# Shaping a nanobody against a DUF721 domain-containing protein

The target was a DUF721 domain-containing protein from the Bacteroidota/Chlorobiota group, and the binder a 125-residue nanobody. Every structure and binding verdict here came from computation, with no experimental measurement behind it.

Target sequence: MKTSSPKPFSSILETVIQNLGIGGKLKKAEAMDKWAEVVGEQIGRVTAPVRIEGETLVVHVTSSAWRNELVFLKKELITKVNNSVGQEIIKEIIFR

Starting design: EVQLVESGGGLVEAGGSLRLSCVASGLTLSLSSIAWFRQVPGQEREFVSHIGLTADRIYYADSVKGRFTISRDNAKNAMYLQMNELKPDDTAVYYCAASRYVVIAVYSPSSYDFWGQGTQVTVSS

Structure prediction before any mutation:
């Protein structure tokens, strides 16, 4: 779609979407889609995002050894995930 | 293209101080795992220090703990290594290294995908 001016309508629509909380749900879906890209091959091969409940990302981990390792990396992983979508949508990760 | 450029090396007397800098382009260091390694000719690269994305992820080799301090300036997209109480054994080429990902094996050179050209530090007695 071409526009002849700055995007005033799309900016207004984006604001309405964010105010209604729909944008937060879209960002959560985006974060889960980007997980493997964000965490890299080593972590991506042993994990899969399951769902986001509130501000908690639930991640399946293929082994208990990897689960134990990943617990120490939670804060860094939260930082990478939130940055990937440009918002602070996750405050916690549960590895199961 | 990612580039890491080290600076600040030089000749210093034992007991002296130097500050190494690493400036990045093509990579946001505040979202990266970053480390210093050093190498003496004929030896493998030796881990010096690591700084991760969060404050609880800062590590030092035992040989430099208490003397060296790693830090990051997000506004300048730069990492620093403050080296105090330098010893002749600290003589080496110092390399800046980085990974886009959270690093698990922080001590291993293979954990880092991007490397600078190195800067020489020579400590005389």
């Amino acid at each position: 779609m071409k526009t002849s001016s700055p995007k005033p309508f799309s900016s207004i629509l984006e604001t309405v979407i964010q105010n209604l909380g729909i944008g937060g749900k879209l960002k959560k879906a985006e974060a889960m889609d980007k997980w493997a890209e964000v965490v890299g091959e080593q972590i991506g091969r042993v994990t899969a995002p399951v769902r986001i409940e509130g501000e908690t990302l639930v991640v399946h981990v293929t082994s208990s050894a990897w689960r134990n390792e990943l617990v120490f990396l939670k804060k860094e992983l939260i930082t990478k995930v939130n940055n990937s979508v440009g918002q602070e949508i996750i405050k916690e990760i549960i590895f199961r | 293209e990612v580039q890491l450029v080290e600076s600040g090396g030089g000749l210093v007397e034992a007991g002296g101080s130097l500050r190494l800098s690493c400036v990045a382009s093509g990579l946001t260091l505040s979202l990266s795992s970053i480390a210093w390694f050093r190498q003496v000719p004929g030896q493998e690269r030796e881990f010096v220090s690591h700084i991760g994305l969060t404050a609880d992820r800062i590590y030092y080799a035992d040989s430099v703990k208490g003397r060296f301090t790693i830090s990051r300036d997000n506004a300048k997209n730069a990492m620093y290594l403050q080296m105090n109480e330098l010893k002749p054994d600290d003589t080496a080429v110092y390399y800046c290294a980085a990974s886009r990902y959270v690093v698990i094996a922080v001590y291993s050179p293979s954990s880092y995908d991007f490397w600078g050209q190195g800067t020489q530090v020579t400590v005389s007695s």

Numbering runs sequentially along each chain, without an antibody scheme.

The starting design sat on a mostly helical surface. In CDR1, Leu31 lay against the target's Asn83. In CDR2, Leu53, Thr54 and Arg57 gathered around the target's Glu76. In CDR3, Tyr101, Val102 and Ile104 covered a largely hydrophobic patch that included the target's Val39, Ile43, Trp66 and Leu73.

Each candidate carried substitutions in the binder and was compared with the template, the best design so far. Only a candidate that scored above the template replaced it.

## 1. Positions 54 and 101

Changing threonine 54 to alanine and tyrosine 101 to phenylalanine was predicted to weaken binding. Thr54 had rested on the target's Lys75 and Glu76, and Tyr101 on its Val38, Val39 and Gly40. Both substitutions removed a hydroxyl, but the candidate could not be placed reliably, and either might have been responsible.

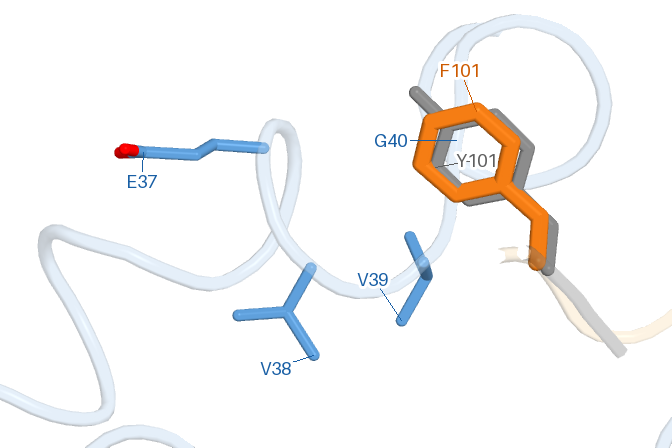
Tyrosine 101 to phenylalanine beside target residues Glu37 to Gly40, with the old side chain gray, the new one orange and the target blue. Dashes in these pictures mark polar contacts in a single prediction; only those that persist from model to model count as bonds in the text.

## 2. Positions 31 and 102

With leucine 31 to arginine and valine 102 to isoleucine, the candidate scored below the template. Its binding geometry was uncertain. Leu31 had made a backbone hydrogen bond to the target's Lys80, where arginine would bring a like charge. Val102 had nestled against the target's Leu73, Glu76 and Leu77, possibly leaving little room for isoleucine.

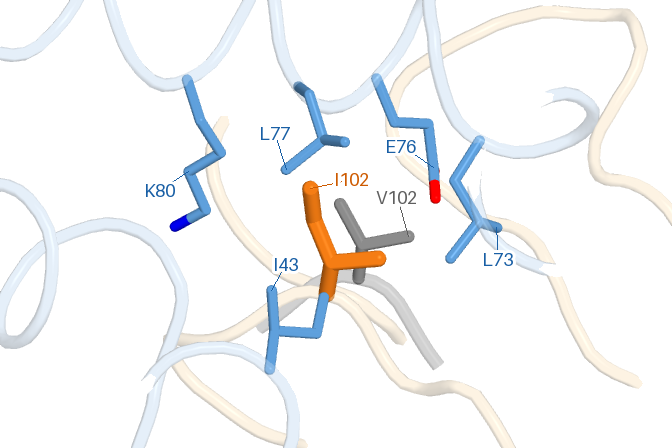
Valine 102 to isoleucine among the target's Ile43, Leu73, Glu76, Leu77 and Lys80.

## 3. Positions 53 and 54

Leucine 53 to valine with threonine 54 to proline was expected to reduce affinity sharply. Leu53 had covered the target's Glu76, Thr79 and Lys80 and formed a backbone hydrogen bond to Glu76. No dependable placement emerged. Valine's shorter reach or proline's constraint on the backbone could have disturbed this loop.

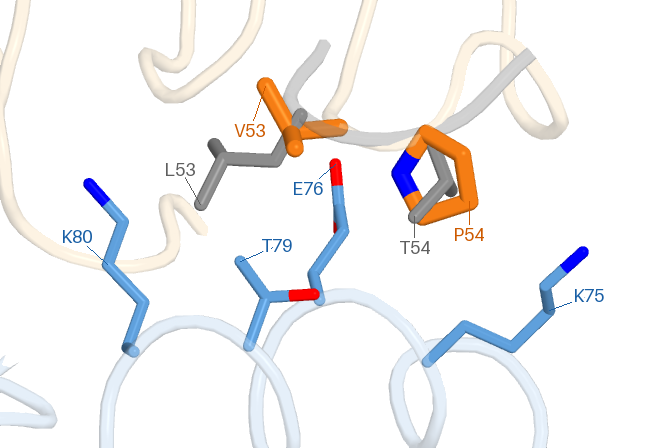
Leucine 53 to valine and threonine 54 to proline near the target's Lys75, Glu76, Thr79 and Lys80.

## 4. Position 54

Threonine 54 to serine was predicted to weaken binding. The modelled complex became uncertain. Serine keeps the hydroxyl but lacks the methyl group, suggesting that threonine's particular shape mattered against the target's Lys75 and Glu76.

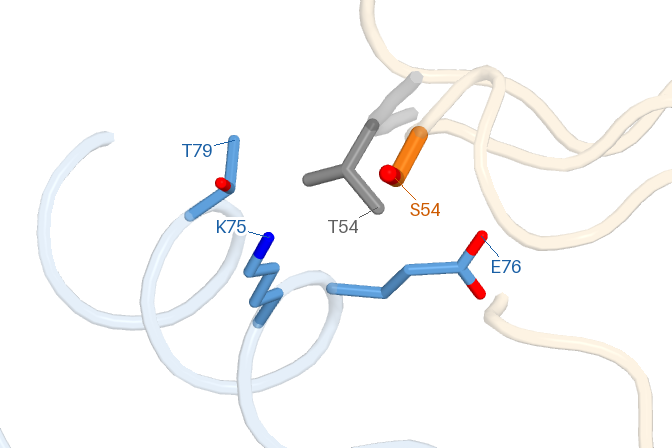
Threonine 54 to serine beside the target's Lys75, Glu76 and Thr79.

## 5. Positions 53 and 101

The candidate carrying leucine 53 to proline and tyrosine 101 to leucine scored far below the template. It had no well-defined position on the target. Proline lacks an amide hydrogen, which may have threatened the backbone bond to the target's Glu76, while leucine offered no flat ring to cover the target's Val38 to Gly40.

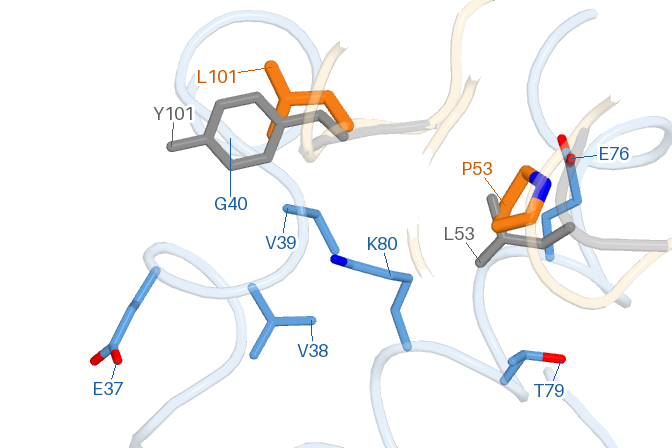
Leucine 53 to proline and tyrosine 101 to leucine, overlaid on the template's pose near the target's Glu37 to Gly40, Glu76, Thr79 and Lys80.

## 6. Positions 57 and 101

Arginine 57 to tyrosine, together with tyrosine 101 to alanine, was predicted to weaken binding greatly. Arg57 had touched the target's Leu73 and formed a salt bridge with its Glu76. The new contacts could not be established, but tyrosine lacks the charge for that bridge, and alanine retains little of Tyr101's packing surface.

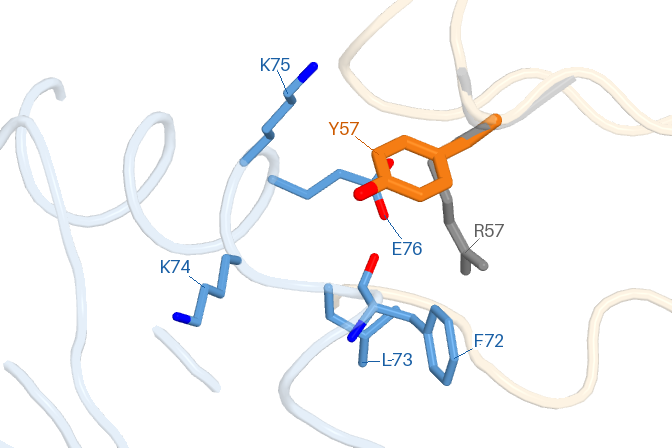
Arginine 57 to tyrosine, overlaid on the template's pose beside target residues Phe72 to Glu76.

## 7. Positions 57 and 100

A large drop in affinity was expected for arginine 57 to tyrosine with arginine 100 to lysine. The docking was unreliable. Arg100 had bonded to the target's Lys80 through its backbone, which lysine could in principle also do. That made the missing salt bridge to the target's Glu76 the likelier cause, although it was not tested alone.

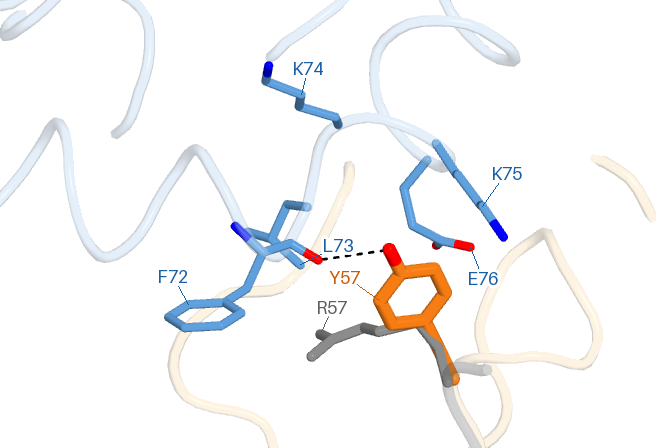
Arginine 57 to tyrosine next to the target's Phe72 to Glu76.

## 8. Positions 105 and 107

Alanine 105 to arginine with tyrosine 107 to serine was predicted to strengthen binding greatly. Neither original residue had made steady contact with the target. Arg105 now formed a salt bridge with the target's Glu69, while Ser107 stayed out of contact. A long, positive side chain reaching an unused carboxylate plausibly explained the gain, though an indirect contribution from serine remained possible. Both substitutions entered the template.

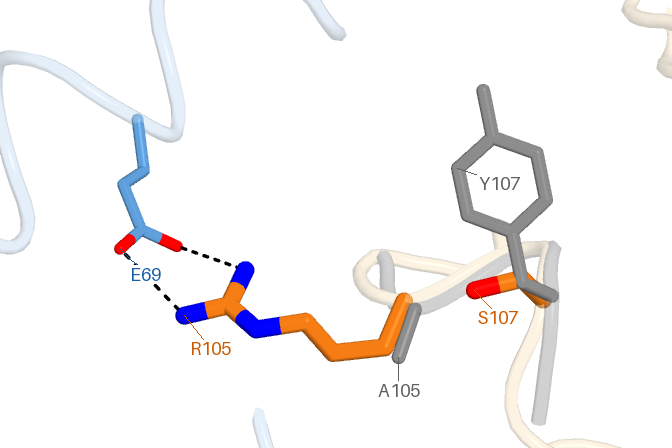
Alanine 105 to arginine and tyrosine 107 to serine, with the target's Glu69.

## 9. Position 53

Leucine 53 to asparagine was expected to reduce affinity. Asn53 kept the backbone bond to the target's Glu76, added a hydrogen bond to that residue's backbone, and still touched Glu76 and Thr79. The binder's Asp56 also gained packing and a salt bridge with the target's Lys75. However, position 53 lost its packing on the target's Lys80, and Tyr101 came away from the target's Val38. The new polar contacts apparently did not repay the lost nonpolar ones.

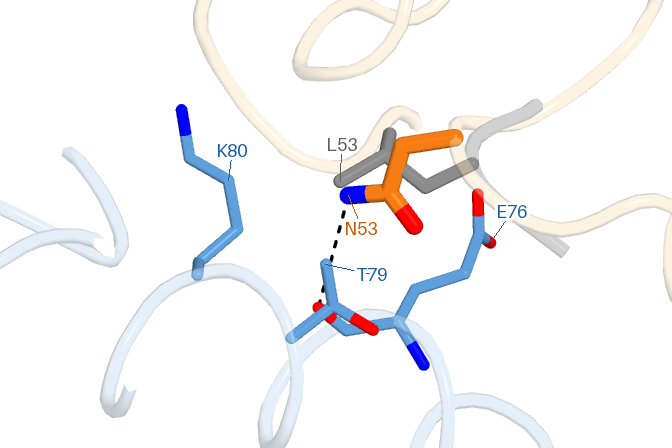
Leucine 53 to asparagine against the target's Glu76, Thr79 and Lys80.

## 10. Positions 52 and 100

Combining glycine 52 to serine with arginine 100 to aspartate gave a candidate that scored well below the template. Its placement was unresolved. Gly52 had only grazed the target's Glu76, but a side chain there might crowd the loop. Aspartate might have seemed suited to the target's Lys80, yet Arg100's bond to that lysine had come from the backbone.

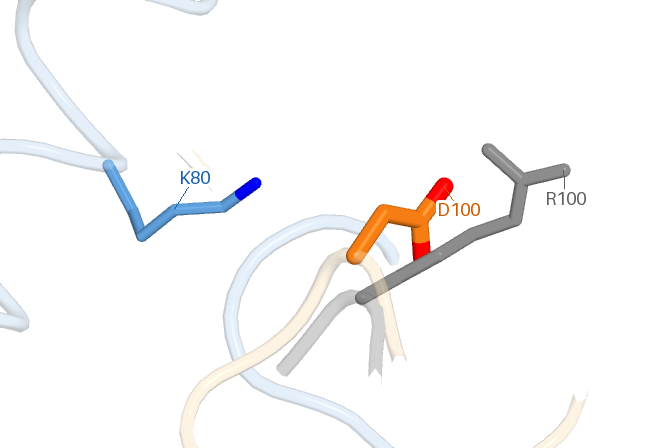
Arginine 100 to aspartate near the target's Lys80.

## 11. Positions 52 and 57

Glycine 52 to leucine and arginine 57 to aspartate were together predicted to weaken binding severely. No trustworthy complex emerged. Aspartate replaced the salt-bridge partner of the target's Glu76 with a like charge, and leucine added bulk nearby, so repulsion and crowding were both plausible.

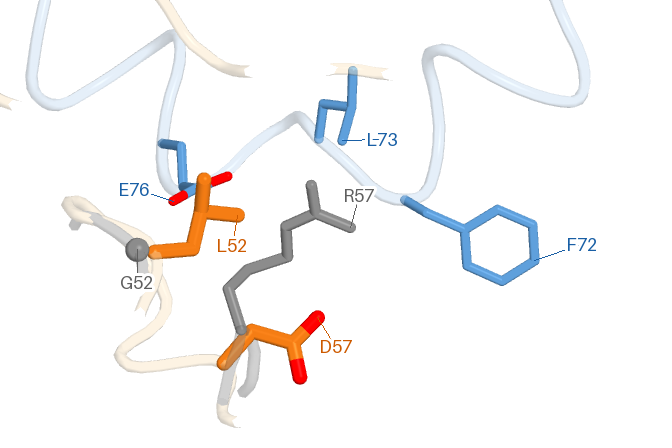
Glycine 52 to leucine and arginine 57 to aspartate, overlaid on the template's pose by the target's Phe72, Leu73 and Glu76.

## 12. Positions 52 and 103

For glycine 52 to tyrosine with valine 103 to alanine, expected affinity fell steeply. The model gave no clear arrangement. Val103 had only brushed the target's Leu73, so a bulky ring near the target's Glu76 seemed the more probable disruption.

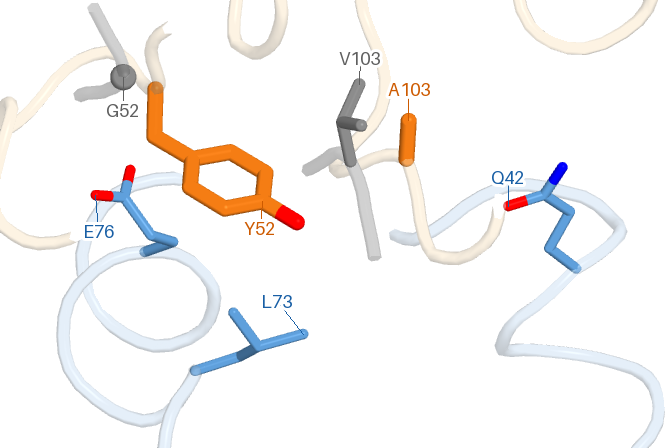
Glycine 52 to tyrosine and valine 103 to alanine near the target's Gln42, Leu73 and Glu76.

## 13. Positions 53 and 102

Leucine 53 to tryptophan plus valine 102 to aspartate scored far below the template. The binding mode was undetermined. Tryptophan may have been too large for Leu53's place, while aspartate would put a negative charge against the target's hydrophobic Leu73 and Leu77 and its acidic Glu76.

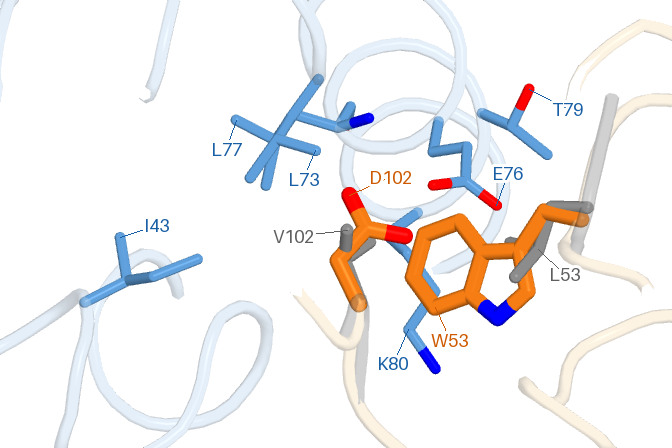
Leucine 53 to tryptophan and valine 102 to aspartate, overlaid on the template's pose among the target's Ile43, Leu73, Glu76, Leu77, Thr79 and Lys80.

## 14. Position 106

Valine 106 to proline was expected to enhance affinity. Neither residue touched the target consistently, so contacts did not explain the gain. Proline may have steadied CDR3 next to Arg105. The substitution joined the template.

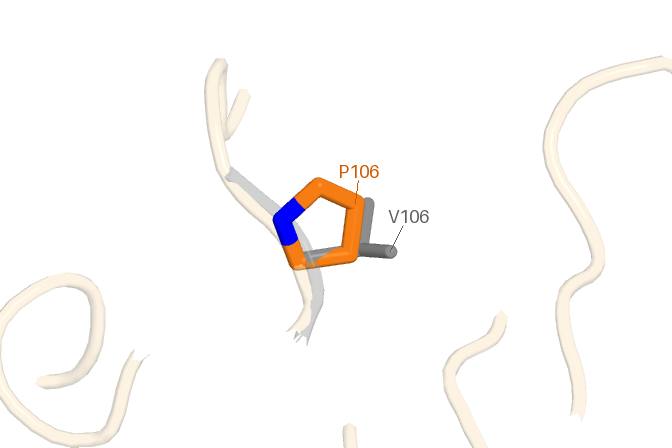
Valine 106 to proline, with no target residue close enough to be drawn.

## 15. Positions 31 and 55

With leucine 31 to asparagine and alanine 55 to aspartate, the candidate scored above the template. Asn31 kept the backbone bond to the target's Lys80 and the packing on its Asn83, and added packing on Lys80 and a hydrogen bond to Asn83. A small amide seemed to suit this polar edge. Position 55 made no lasting contact before or after, but its contribution could not be separated. Both substitutions were carried forward.

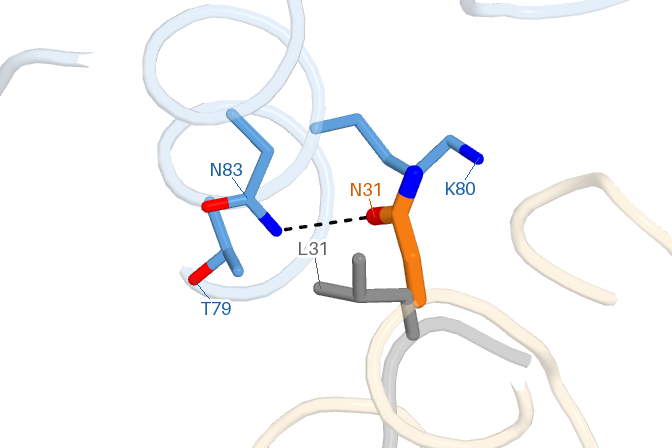
Leucine 31 to asparagine beside the target's Thr79, Lys80 and Asn83.

## 16. Position 52

Glycine 52 to histidine was predicted to weaken binding greatly. The candidate could not be positioned with confidence. This lone substitution agreed with the paired ones to serine, leucine and tyrosine: the loop near the target's Glu76 probably needed glycine's small size or backbone freedom.

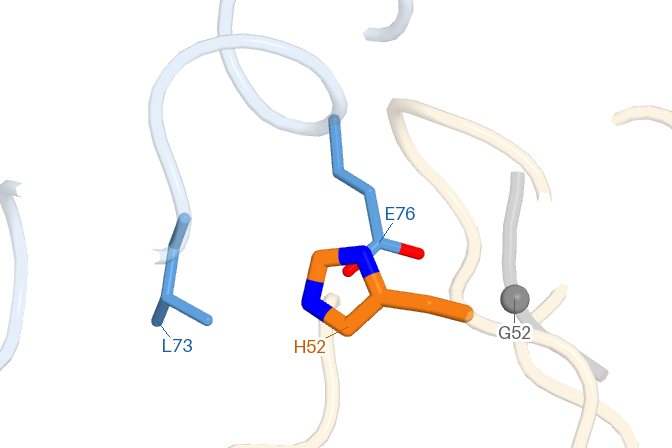
Glycine 52 to histidine, overlaid on the template's pose near the target's Leu73 and Glu76.

## 17. Positions 54 and 104

Threonine 54 to isoleucine with isoleucine 104 to glutamine was expected to reduce affinity drastically. The resulting interface was uncertain. Ile104 had sat against the target's Gln42, Ile43 and Trp66, a largely nonpolar setting probably ill suited to an amide. Isoleucine at 54 also exchanged a hydroxyl for bulk beside the target's charged Lys75 and Glu76.

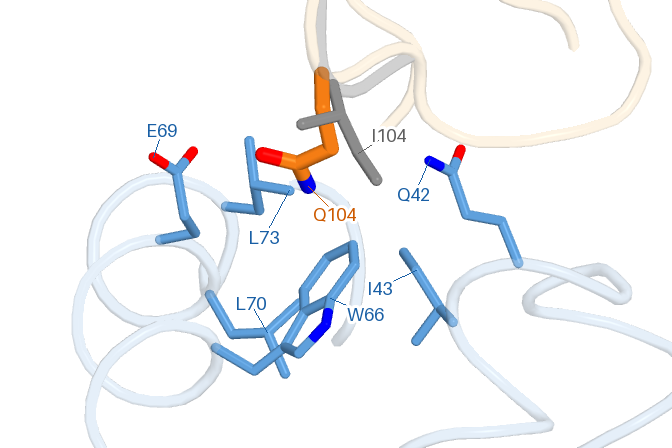
Isoleucine 104 to glutamine, overlaid on the template's pose among the target's Gln42, Ile43, Trp66, Glu69, Leu70 and Leu73.

## 18. Positions 31 and 54

The candidate with asparagine 31 to arginine and threonine 54 to asparagine scored far below the template. Arg31 kept the backbone bond to the target's Lys80 and still touched its Asn83, but lost the Lys80 packing and the Asn83 hydrogen bond. Asn54 traded packing on the target's Lys75 and Glu76 for a hydrogen bond to its Thr79.

Elsewhere, the binder's Asp56 pressed against the like-charged target Glu76, Leu53 lost its packing on that glutamate, and Arg105 lost its bridge to the target's Glu69. The cost appeared to be spread across the interface.

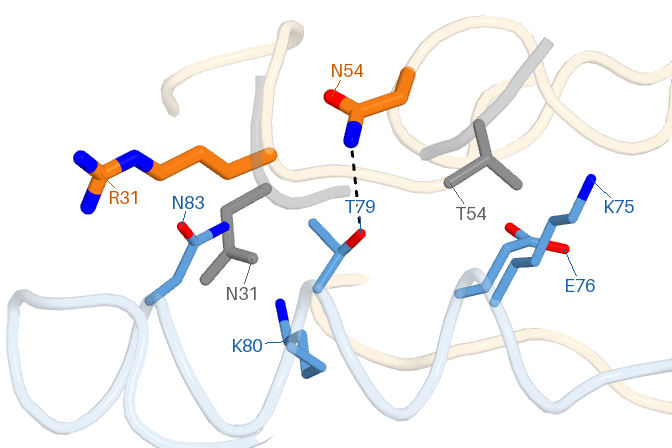
Asparagine 31 to arginine and threonine 54 to asparagine near the target's Lys75, Glu76, Thr79, Lys80 and Asn83.

## The final design

Candidate 15 was the best overall, scoring far above the starting design with a confidently modelled interface. It differed from the start by Asn31, Asp55, Arg105, Pro106 and Ser107.

Final sequence: EVQLVESGGGLVEAGGSLRLSCVASGLTLSNSSIAWFRQVPGQEREFVSHIGLTDDRIYYADSVKGRFTISRDNAKNAMYLQMNELKPDDTAVYYCAASRYVVIRPSSPSSYDFWGQGTQVTVSS

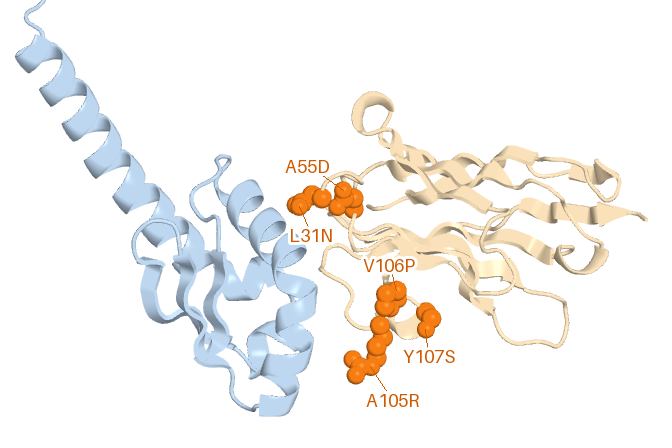
The final complex, with the target pale blue, the binder pale orange and the side chains that differ from the start as orange spheres.

## What this target wants from a binder

The predictions favored a closely fitted center with polar additions at its edges. Around the target's Glu76, they favored no side chain at binder position 52, leucine at 53, threonine at 54 and a positive arginine at 57. In CDR3, they favored Tyr101 over the target's Val38 to Gly40, hydrophobic Val102 against its Leu73 and Leu77, and hydrophobic Ile104 against its Ile43 and Trp66. The binder's Arg100 held the target's Lys80 through its backbone.

At the edges, the favored designs had a long, positive side chain at 105 for the target's Glu69, a small amide at 31 for its Asn83, and proline at 106. Only positions 52, 53, 54 and 106 were changed alone, so the other preferences were less certain.

The predictions argued against bulk at 52, negative charge facing the target's Glu76, polar side chains in the hydrophobic patch, and hydrogen bonds gained at the expense of central packing.